# Binding an antibody Fv to a bacterial nucleotidyl transferase domain

The target, a bacterial polymerase nucleotidyl transferase domain-containing protein: MGKQEVINIIRDTKPELAIRYGVERLGLFGSYVRGQQRKRSDIDILVSFNREIDLFDFVDLREYLEARLQHKVDLVMESALKPAIGKRILAEVEYV

The starting Fv: VH: EVQLVESGGGLVQPGGSLRLSCAASGYTSSSLSLHWVRQAPGKGLEWIGGILIGFGTTIFSPKFKGRFTISADTSKNTAYLQMNSLRAEDTAVYYCARVLPFYKFAYWGQGTLVTVSS VL: DIQMTQSPSSLSASVGDRVTITCRASSSDIRLFVHWYQQKPGKAPKLLIYSDSILASGVPSRFSGSRSGTDFTLTISSLQPEDFATYYCQQHRGWSTPGTFGQGTKVEIK

Here is the predicted structure of the unmutated complex.
Amino acid sequence: MGKQEVINIIRDTKPELAIRYGVERLGLFGSYVRGQQRKRSDIDILVSFNREIDLFDFVDLREYLEARLQHKVDLVMESALKPAIGKRILAEVEYV
Amino acid sequence: EVQLVESGGGLVQPGGSLRLSCAASGYTSSSLSLHWVRQAPGKGLEWIGGILIGFGTTIFSPKFKGRFTISADTSKNTAYLQMNSLRAEDTAVYYCARVLPFYKFAYWGQGTLVTVSS
Amino acid sequence: DIQMTQSPSSLSASVGDRVTITCRASSSDIRLFVHWYQQKPGKAPKLLIYSDSILASGVPSRFSGSRSGTDFTLTISSLQPEDFATYYCQQHRGWSTPGTFGQGTKVEIK
């Protein structure tokens, strides 16, 4: 599964995720965005929300994305980024 | 495929306590959302609360907050429902369920009967 | 705080009948969704329909779900002998709202 396939799947789900989880933005980063992914590489996804979200909702969203993508997902909240790592992620992220 | 087995039900006197267990097997997720639902004889389903195994975070129906607590043993993939100050109206079959995305109660155990009577 | 009122509480029907069960929400919310469950005597509930209208795996196509405003409907197009059971709706409001169950509808042989 390549970068564009991941982007297309995420784009198709985005309206429903806004309603069900309050998702504002979704972005792809890491090996998939750099074209360096291996067949079993985790898919790195950056997410922002238009409200506060609890851990039950966050785990539900990650599990939903894993099912849709048929891959392990490393789901990262934009609001939880530490300064140094956050700069690198935001420099490469491709929002959908 | 997830398998859920409840245990710990039985007869208890009013004012007593009981701890129910829900053992989960056959899943591959790094976290597991397990919830308790009860059903009194001839009555409907009543959600009690849930826990994320591995994180320990709990959520409760406002009705049950205070008398009931939920905990887990991550090493055994087991959730517990501790019930205190039991009353006759707590007599029910207690189900454990795995909750999947969109808060679907997708997998259920067989239930364990709790009878509160003198 | 959204209450779900399920109706009817019971109904009698014959094999082959079309059966309709309704859950009504106390207020509207775009984030509100309903799941439907079937329960046979002595058994745990079974997920039937989720997110208003999506059939769970292995559920026959005679089952369908729909919504109109605050009304959520489960329909069985042609009742079969194995469909005599109690049906529950469960509301879920997105953004961390835990679900509550309707009171149930018992479907009995006429």
């Amino acid at each position: 599964m390549g970068k564009q396939e991941v982007i297309n799947i995420i784009r198709d789900t985005k309206p429903e995720l806004a309603i069900r989880y309050g998702v504002e933005r979704l972005g792809l980063f890491g090996s998939y965005v750099r074209g360096q992914q291996r067949k079993r590489s985790d898919i790195d996804i950056l997410v922002s929300f238009n409200r506060e979200i609890d851990l039950f909702d966050f785990v539900d969203l990650r599990e939903y994305l894993e099912a849709r993508l048929q891959h392990k997902v490393d789901l990262v909240m934009e609001s939880a980024l530490k300064p140094a790592i956050g700069k690198r992620i935001l420099a490469e992220v491709e929002y959908v | 495929e997830v398998q859920l087995v409840e245990s710990g039900g039985g007869l208890v006197q009013p004012g007593g306590s009981l701890r129910l267990s829900c053992a989960a097997s056959g899943y591959t997720s790094s976290s597991l959302s397990l919830h308790w639902v009860r059903q009194a004889p001839g009555k409907g389903l009543e959600w009690i609360g849930g826990i994320l195994i591995g994180f320990g975070t709990t959520i409760f129906s406002p009705k049950f907050k205070g008398r009931f607590t939920i905990s887990a043993d991550t090493s055994k993939n087991t959730a517990y429902l501790q019930m205190n100050s039991l009353r006759a109206e707590d007599t029910a079959v207690y189900y454990c369920a795995r909750v999947l995305p969109f808060y679907k109660f997708a997998y259920w155990g067989q239930g364990t009967l709790v009878t509160v009577s003198s | 705080d959204i209450q779900m009122t399920q109706s009817p509480s019971s109904l009698s029907a014959s094999v082959g009948d079309r059966v309709t069960i309704t859950c009504r929400a106390s207020s509207s919310d775009i984030r509100l969704f309903v799941h439907w469950y079937q329960q046979k005597p002595g058994k745990a509930p079974k997920l039937l329909i989720y997110s208003d209208s999506i059939l769970a795996s292995g559920v026959p196509s005679r089952f369908s779900g729909s919504r109109s405003g605050t009304d959520f409907t489960l329909t069985i197009s042609s009742l079969q002998p194995e469909d005599f059971a109690t049906y529950y709706c469960q509301q879920h409001r997105g953004w961390s709202t835990p679900g509550t169950f309707g009171q149930g509808t018992k479907v009995e042989i006429k």

The site is largely helical. On one side, the hydrophobic Leu55, Phe56 and Val59 meet CDR-H2. CDR-H3 reaches from the acidic Asp57 and Glu63 across to Tyr64, Tyr21 and Arg20, while the light chain covers Ile19, Arg20 and the loop residue Arg51.

Binder residues carry the prefix VH or VL and are numbered sequentially along each chain; unprefixed residues belong to the target. Each trial is compared with the reference, the best design so far. All structures and binding effects are computed predictions, not measurements.

## Trial 1: VH S29H + VH L100E

Relative to the reference, VH S29H + VH L100E is predicted to bind better. Position 29 in CDR-H1 shifts its faint contact from Glu63 to Glu66. In CDR-H3, VH Leu100 only grazes Asp60 and Glu63, and its replacement puts a negative charge near Glu63, which would normally repel. The contacts do not explain the gain. This variant becomes the reference.

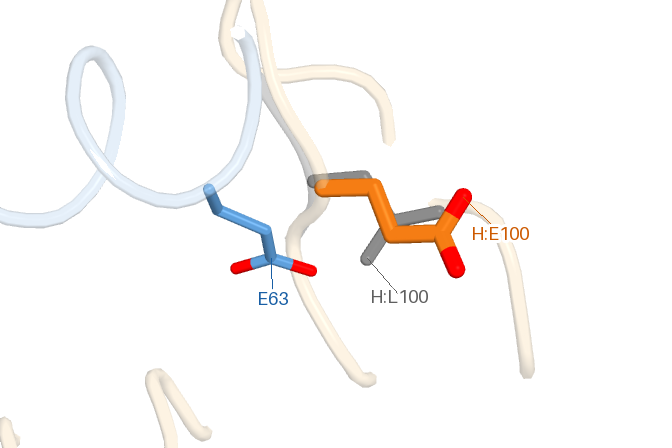
VH L100E beside Glu63, with the old side chain gray, the new one orange and target residues blue. Only one of the repeated predictions is pictured each time, with dashes for its possible hydrogen bonds; the text counts only contacts that most of the models share.

## Trial 2: VH P101F + VL W95Y

Once VH P101F + VL W95Y is adopted, the modelled binder holds the target more loosely. The pose shifts: position 101 moves from Glu63 and Tyr64 to Tyr64, Ala67 and Arg68, while position 95 in CDR-L3 leaves Tyr21, Gly22 and Arg51 for Asp60. Either new ring could be responsible, and neither is kept.

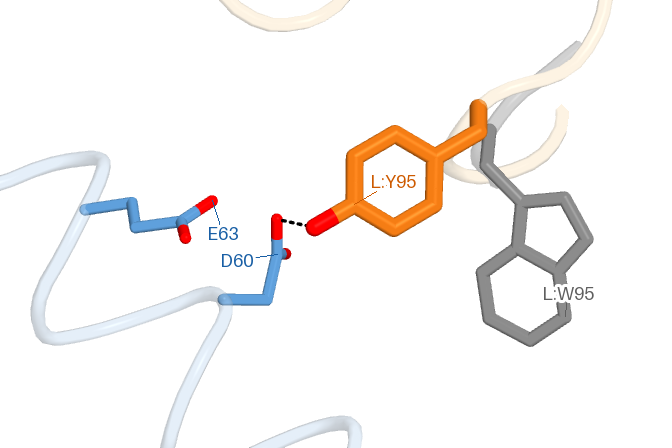
VL W95Y with Asp60 and Glu63, the old binder laid onto the new pose.

## Trial 3: VH F102M + VL S96D

The VH F102M + VL S96D variant is predicted to be a far weaker binder than the reference. No reliable complex emerges. VH Phe102 lies against Glu16, Arg20, Tyr21 and Tyr64, a surface that flexible methionine may fill less well than a flat ring. VL Ser96 brushes Asp57, so aspartate there could add repulsion. Both changes are dropped.

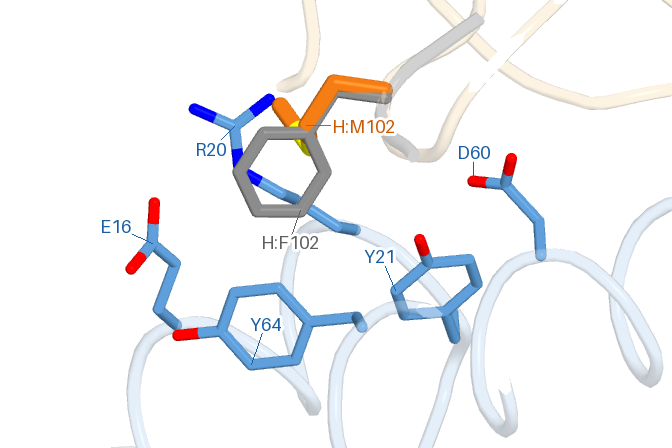
VH F102M, laid onto the earlier pose, with Glu16, Arg20, Tyr21, Asp60 and Tyr64.

## Trial 4: VH T57M + VH F102H

The modelled interaction between the target and the VH T57M + VH F102H variant suffers. VH Met57 adds Leu55 to its Phe56 contact, but VH Phe55 loses Val59. VH His102 stays against both tyrosines and hydrogen-bonds to Arg20, yet no longer reaches Glu16. New bonds from VL Trp95 to the target backbone do not compensate. Position 102 may prefer a larger, less polar ring. The reference stands.

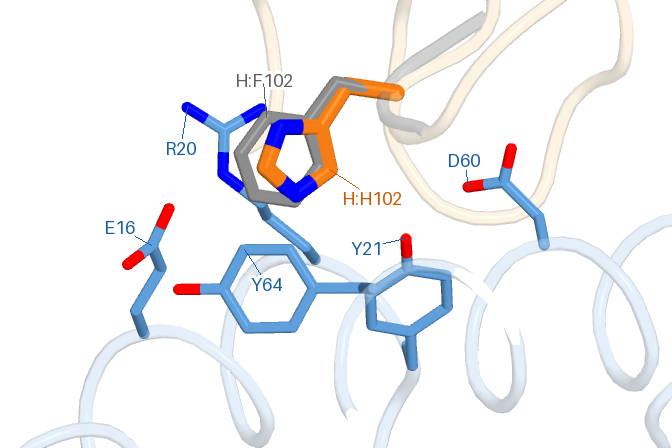
VH F102H among Glu16, Arg20, Tyr21, Asp60 and Tyr64.

## Trial 5: VH F55I + VH T57I

The predicted binding outlook for VH F55I + VH T57I is about neutral. The smaller VH Ile55 only skims Leu55 and Val59, where phenylalanine rests firmly, while VH Ile57 adds Leu55 to threonine's contact with Phe56. Hydrophobic contact lost at one position is perhaps recovered at the other. The pair is not kept.

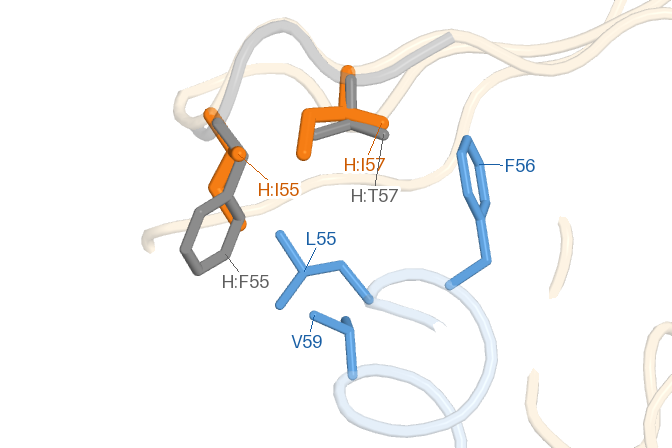
VH F55I + VH T57I beside Leu55, Phe56 and Val59.

## Trial 6: VH F55D + VH Y103H

Relative to the reference, VH F55D + VH Y103H is expected to bind far worse. The model finds no dependable placement. Aspartate would bring a charge against Leu55 and Val59. VH Tyr103 hydrogen-bonds to Asp57 and to the backbone of Phe56 and Asp57, and shorter histidine may not reach them all. Both changes are discarded.

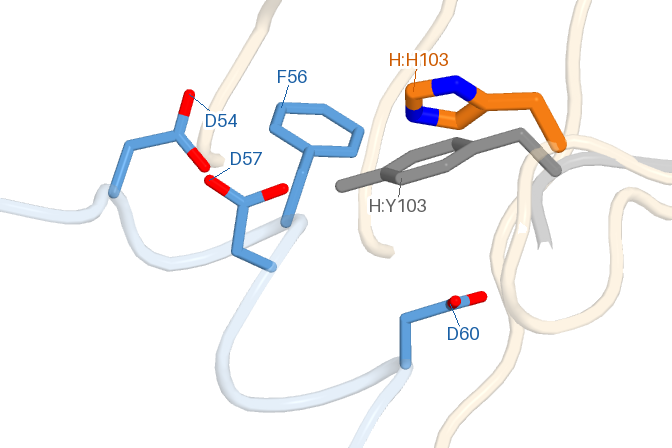
VH Y103H, laid onto the earlier pose, with Asp54, Phe56, Asp57 and Asp60.

## Trial 7: VH R98P + VL S51W

With VH R98P + VL S51W in place, predicted binding is much looser. The pose becomes uncertain. Proline cannot form the salt bridge from VH Arg98 to Glu63 and may distort the base of CDR-H3. In CDR-L2, bulky tryptophan replaces a serine that hydrogen-bonds to Arg20. Either loss could matter, and the reference stays.

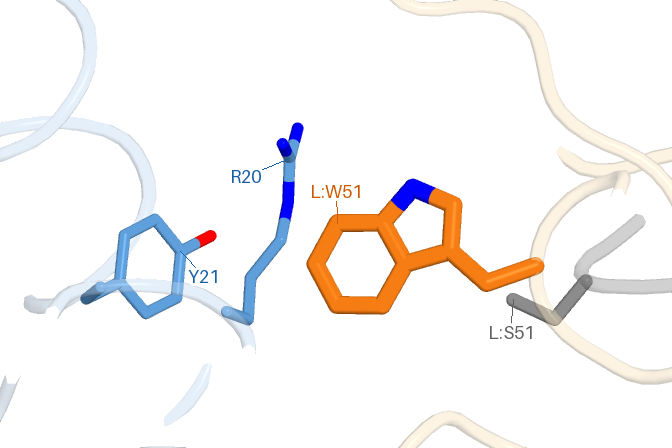
VL S51W near Arg20 and Tyr21.

## Trial 8: VH F55Y + VH I59Y + VL S96Y

The VH F55Y + VH I59Y + VL S96Y variant is a much weaker binder in the prediction. It settles into another pose, in which neither CDR-H2 tyrosine keeps a lasting contact, abandoning Leu55, Phe56 and Val59. VL Tyr96 trades a faint touch of Asp57 for faint touches of Phe56 and Asp60. The added bulk and hydroxyls may not fit the original arrangement. None is retained.

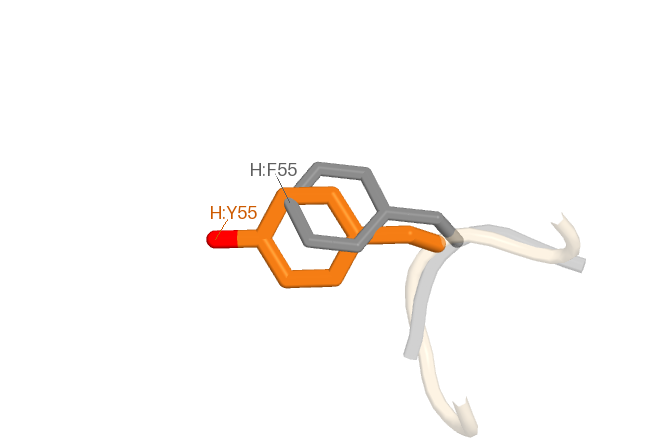
VH F55Y, the old binder laid onto the new pose, with no target residue near enough to draw.

## Trial 9: VH P101N + VL G94Q

The computed interaction with the VH P101N + VL G94Q variant suffers heavily. No trustworthy pose is found. VH Pro101 rests on Glu63 and Tyr64, and VL Gly94 grazes Ile19 and Arg20. Polar amides may suit these surfaces poorly, or replacing proline and glycine may reshape the loops. Both changes are set aside.

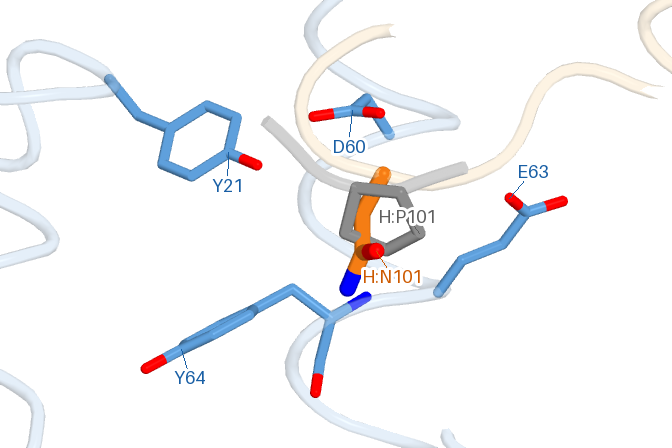
VH P101N with Tyr21, Asp60, Glu63 and Tyr64.

## Trial 10: VH S30E + VL W95S

The predicted outlook for VH S30E + VL W95S is positive. VH Glu30 gives up serine's hydrogen bond to Arg62. VL Ser95 surrenders tryptophan's packing against Tyr21, Gly22 and Arg51 and just brushes Asp57. However, the VL Gly94 backbone now hydrogen-bonds to Arg51, and VL Ser96 to Asp54. Removing the large ring plausibly lets CDR-L3 settle differently. This variant becomes the reference.

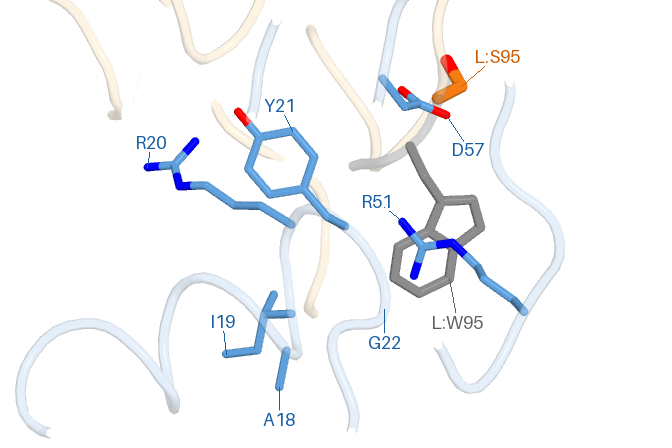
VL W95S with Ala18, Ile19, Arg20, Tyr21, Gly22, Arg51 and Asp57.

## Trial 11: VH P101S + VH Y103S

Against the reference, VH P101S + VH Y103S is predicted to bind far worse. VH Ser101 keeps Tyr64 but loses Glu63. VH Ser103 forfeits all the tyrosine's hydrogen bonds and only skims Asp60, while VL Ser96 switches from Asp54 to Asp57. Two small side chains probably leave the center of the interface underfilled. Neither is kept.

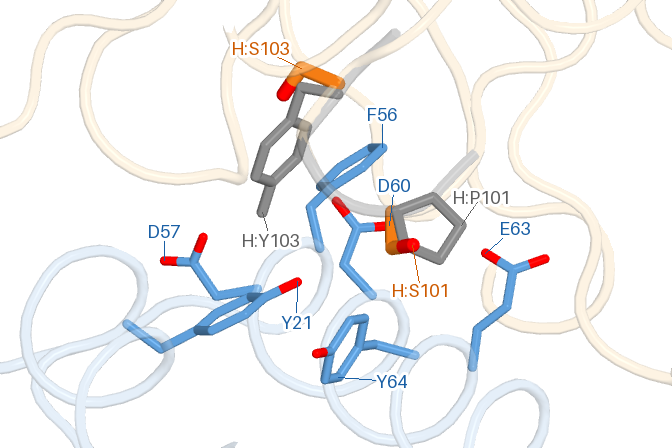
VH P101S + VH Y103S with Tyr21, Phe56, Asp57, Asp60, Glu63 and Tyr64.

## Trial 12: VH L52Y + VH F55R + VL R31L

Once VH L52Y + VH F55R + VL R31L is introduced, the binder is expected to hold far more loosely. The complex cannot be placed reliably. VH Leu52 touches Leu55, Phe56 and Val59, so tyrosine may crowd that patch while VH Arg55 brings it a charge. VL Arg31 lies on Ile19 near the similarly charged Arg51; any relief from removing that charge is not apparent. The reference is unchanged.

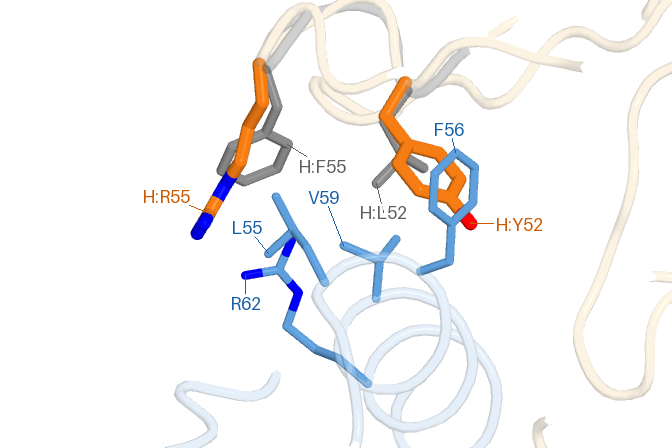
VH L52Y + VH F55R, laid onto the earlier pose, with Leu55, Phe56, Val59 and Arg62.

## Trial 13: VH E100K + VH P101A + VH Y103H

The VH E100K + VH P101A + VH Y103H variant is a weaker predicted binder than the reference. VH Lys100 removes the like-charge pairing but only grazes Asp60 and Glu63. VH Ala101 keeps Tyr64 and bonds through its backbone to both acids. VH His103 retains the hydrogen bond to the Asp57 side chain but loses those to the backbone of Phe56 and Asp57, and CDR-L3 loses its bonds to Arg51 and Asp54. These losses seem to outweigh the gains, and the changes are dropped.

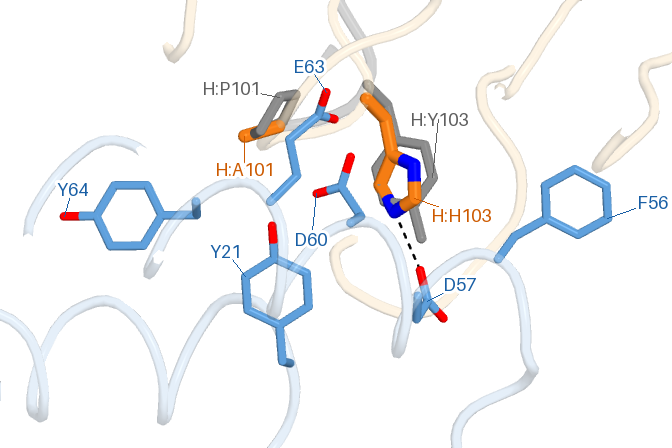
VH P101A + VH Y103H with Tyr21, Phe56, Asp57, Asp60, Glu63 and Tyr64.

## Trial 14: VH P101K + VL S51Q

The modelled interaction with the VH P101K + VL S51Q variant suffers greatly. VH Lys101 adds contact with Ala67 and a backbone bond to Glu63, but no salt bridge. VL Gln51 hydrogen-bonds to Glu16 instead of Arg20. Meanwhile VH Phe102 loses Glu16 and Tyr21, and VL Phe33 loses Ile19. This loosened aromatic packing may be the main cost. The reference remains.

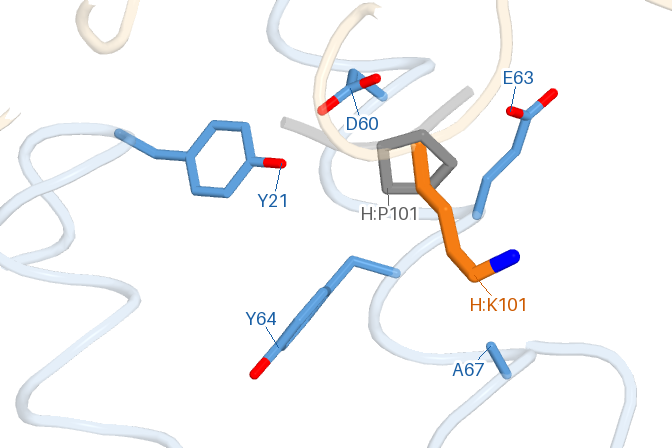
VH P101K with Tyr21, Asp60, Glu63, Tyr64 and Ala67.

## Trial 15: VH S31T + VH P101Y + VL G94F

The predicted outlook for VH S31T + VH P101Y + VL G94F is favorable. VH Thr31 keeps the hydrogen bond to Arg62 and adds contact with Val59. VH Tyr101 extends proline's footprint to Asp60 and Ala67, with a backbone bond to Glu63. VL Phe94 exchanges a backbone bond to Arg51 for packing against Arg20. All three cover more surface, which may explain the gain, though none can be credited alone. All are kept.

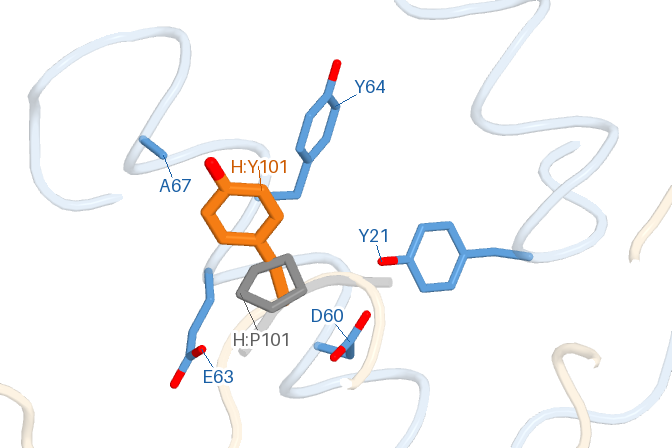
VH P101Y with Tyr21, Asp60, Glu63, Tyr64 and Ala67.

## What the target wants

The best design carries VH S29H + S30E + S31T + L100E + P101Y and VL G94F + W95S. It is predicted to bind far better than the starting Fv, with a confidently modelled interface.

Its sequence: VH: EVQLVESGGGLVQPGGSLRLSCAASGYTHETLSLHWVRQAPGKGLEWIGGILIGFGTTIFSPKFKGRFTISADTSKNTAYLQMNSLRAEDTAVYYCARVEYFYKFAYWGQGTLVTVSS VL: DIQMTQSPSSLSASVGDRVTITCRASSSDIRLFVHWYQQKPGKAPKLLIYSDSILASGVPSRFSGSRSGTDFTLTISSLQPEDFATYYCQQHRFSSTPGTFGQGTKVEIK

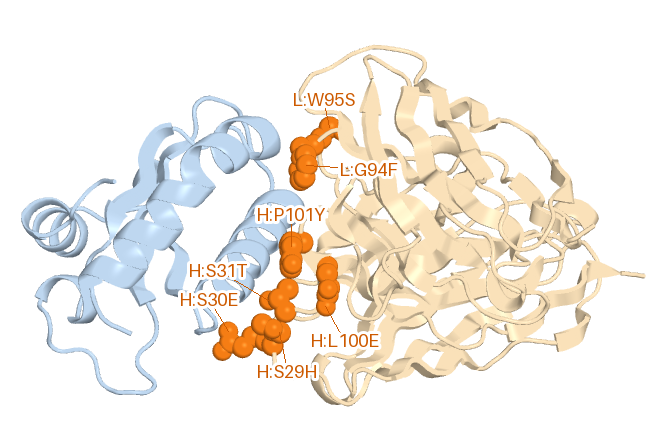
The final complex, target pale blue and binder pale orange, with side chains that differ from the start as orange spheres.

Because changes come in groups, preferences at single positions are inferences. The predictions favor an aromatic CDR-H3: VH Phe102 against Arg20, Tyr21 and Tyr64, VH Tyr103 reaching Phe56 and Asp57, and VH Tyr101 along the helix from Asp60 to Ala67. A ring at 101 is no guarantee, since the phenylalanine variant fares worse.

Leu55, Phe56 and Val59 appear to want nonpolar partners at VH 52, 55 and 59. Around this core, the favored design pairs VH Arg98 with Glu63, VH Thr31 with Arg62, VL Ser51 with Arg20 and VL Ser96 with Asp54. It also has a small residue at VL 95, beside a phenylalanine at VL 94 that covers Arg20.

The predictions argue against charges or tyrosines in the hydrophobic CDR-H2 contacts, smaller residues at VH 102 and 103, and bulk at VL 51. Charge matching alone is a poor guide, since the best design retains like charges near both Glu63 and Arg51.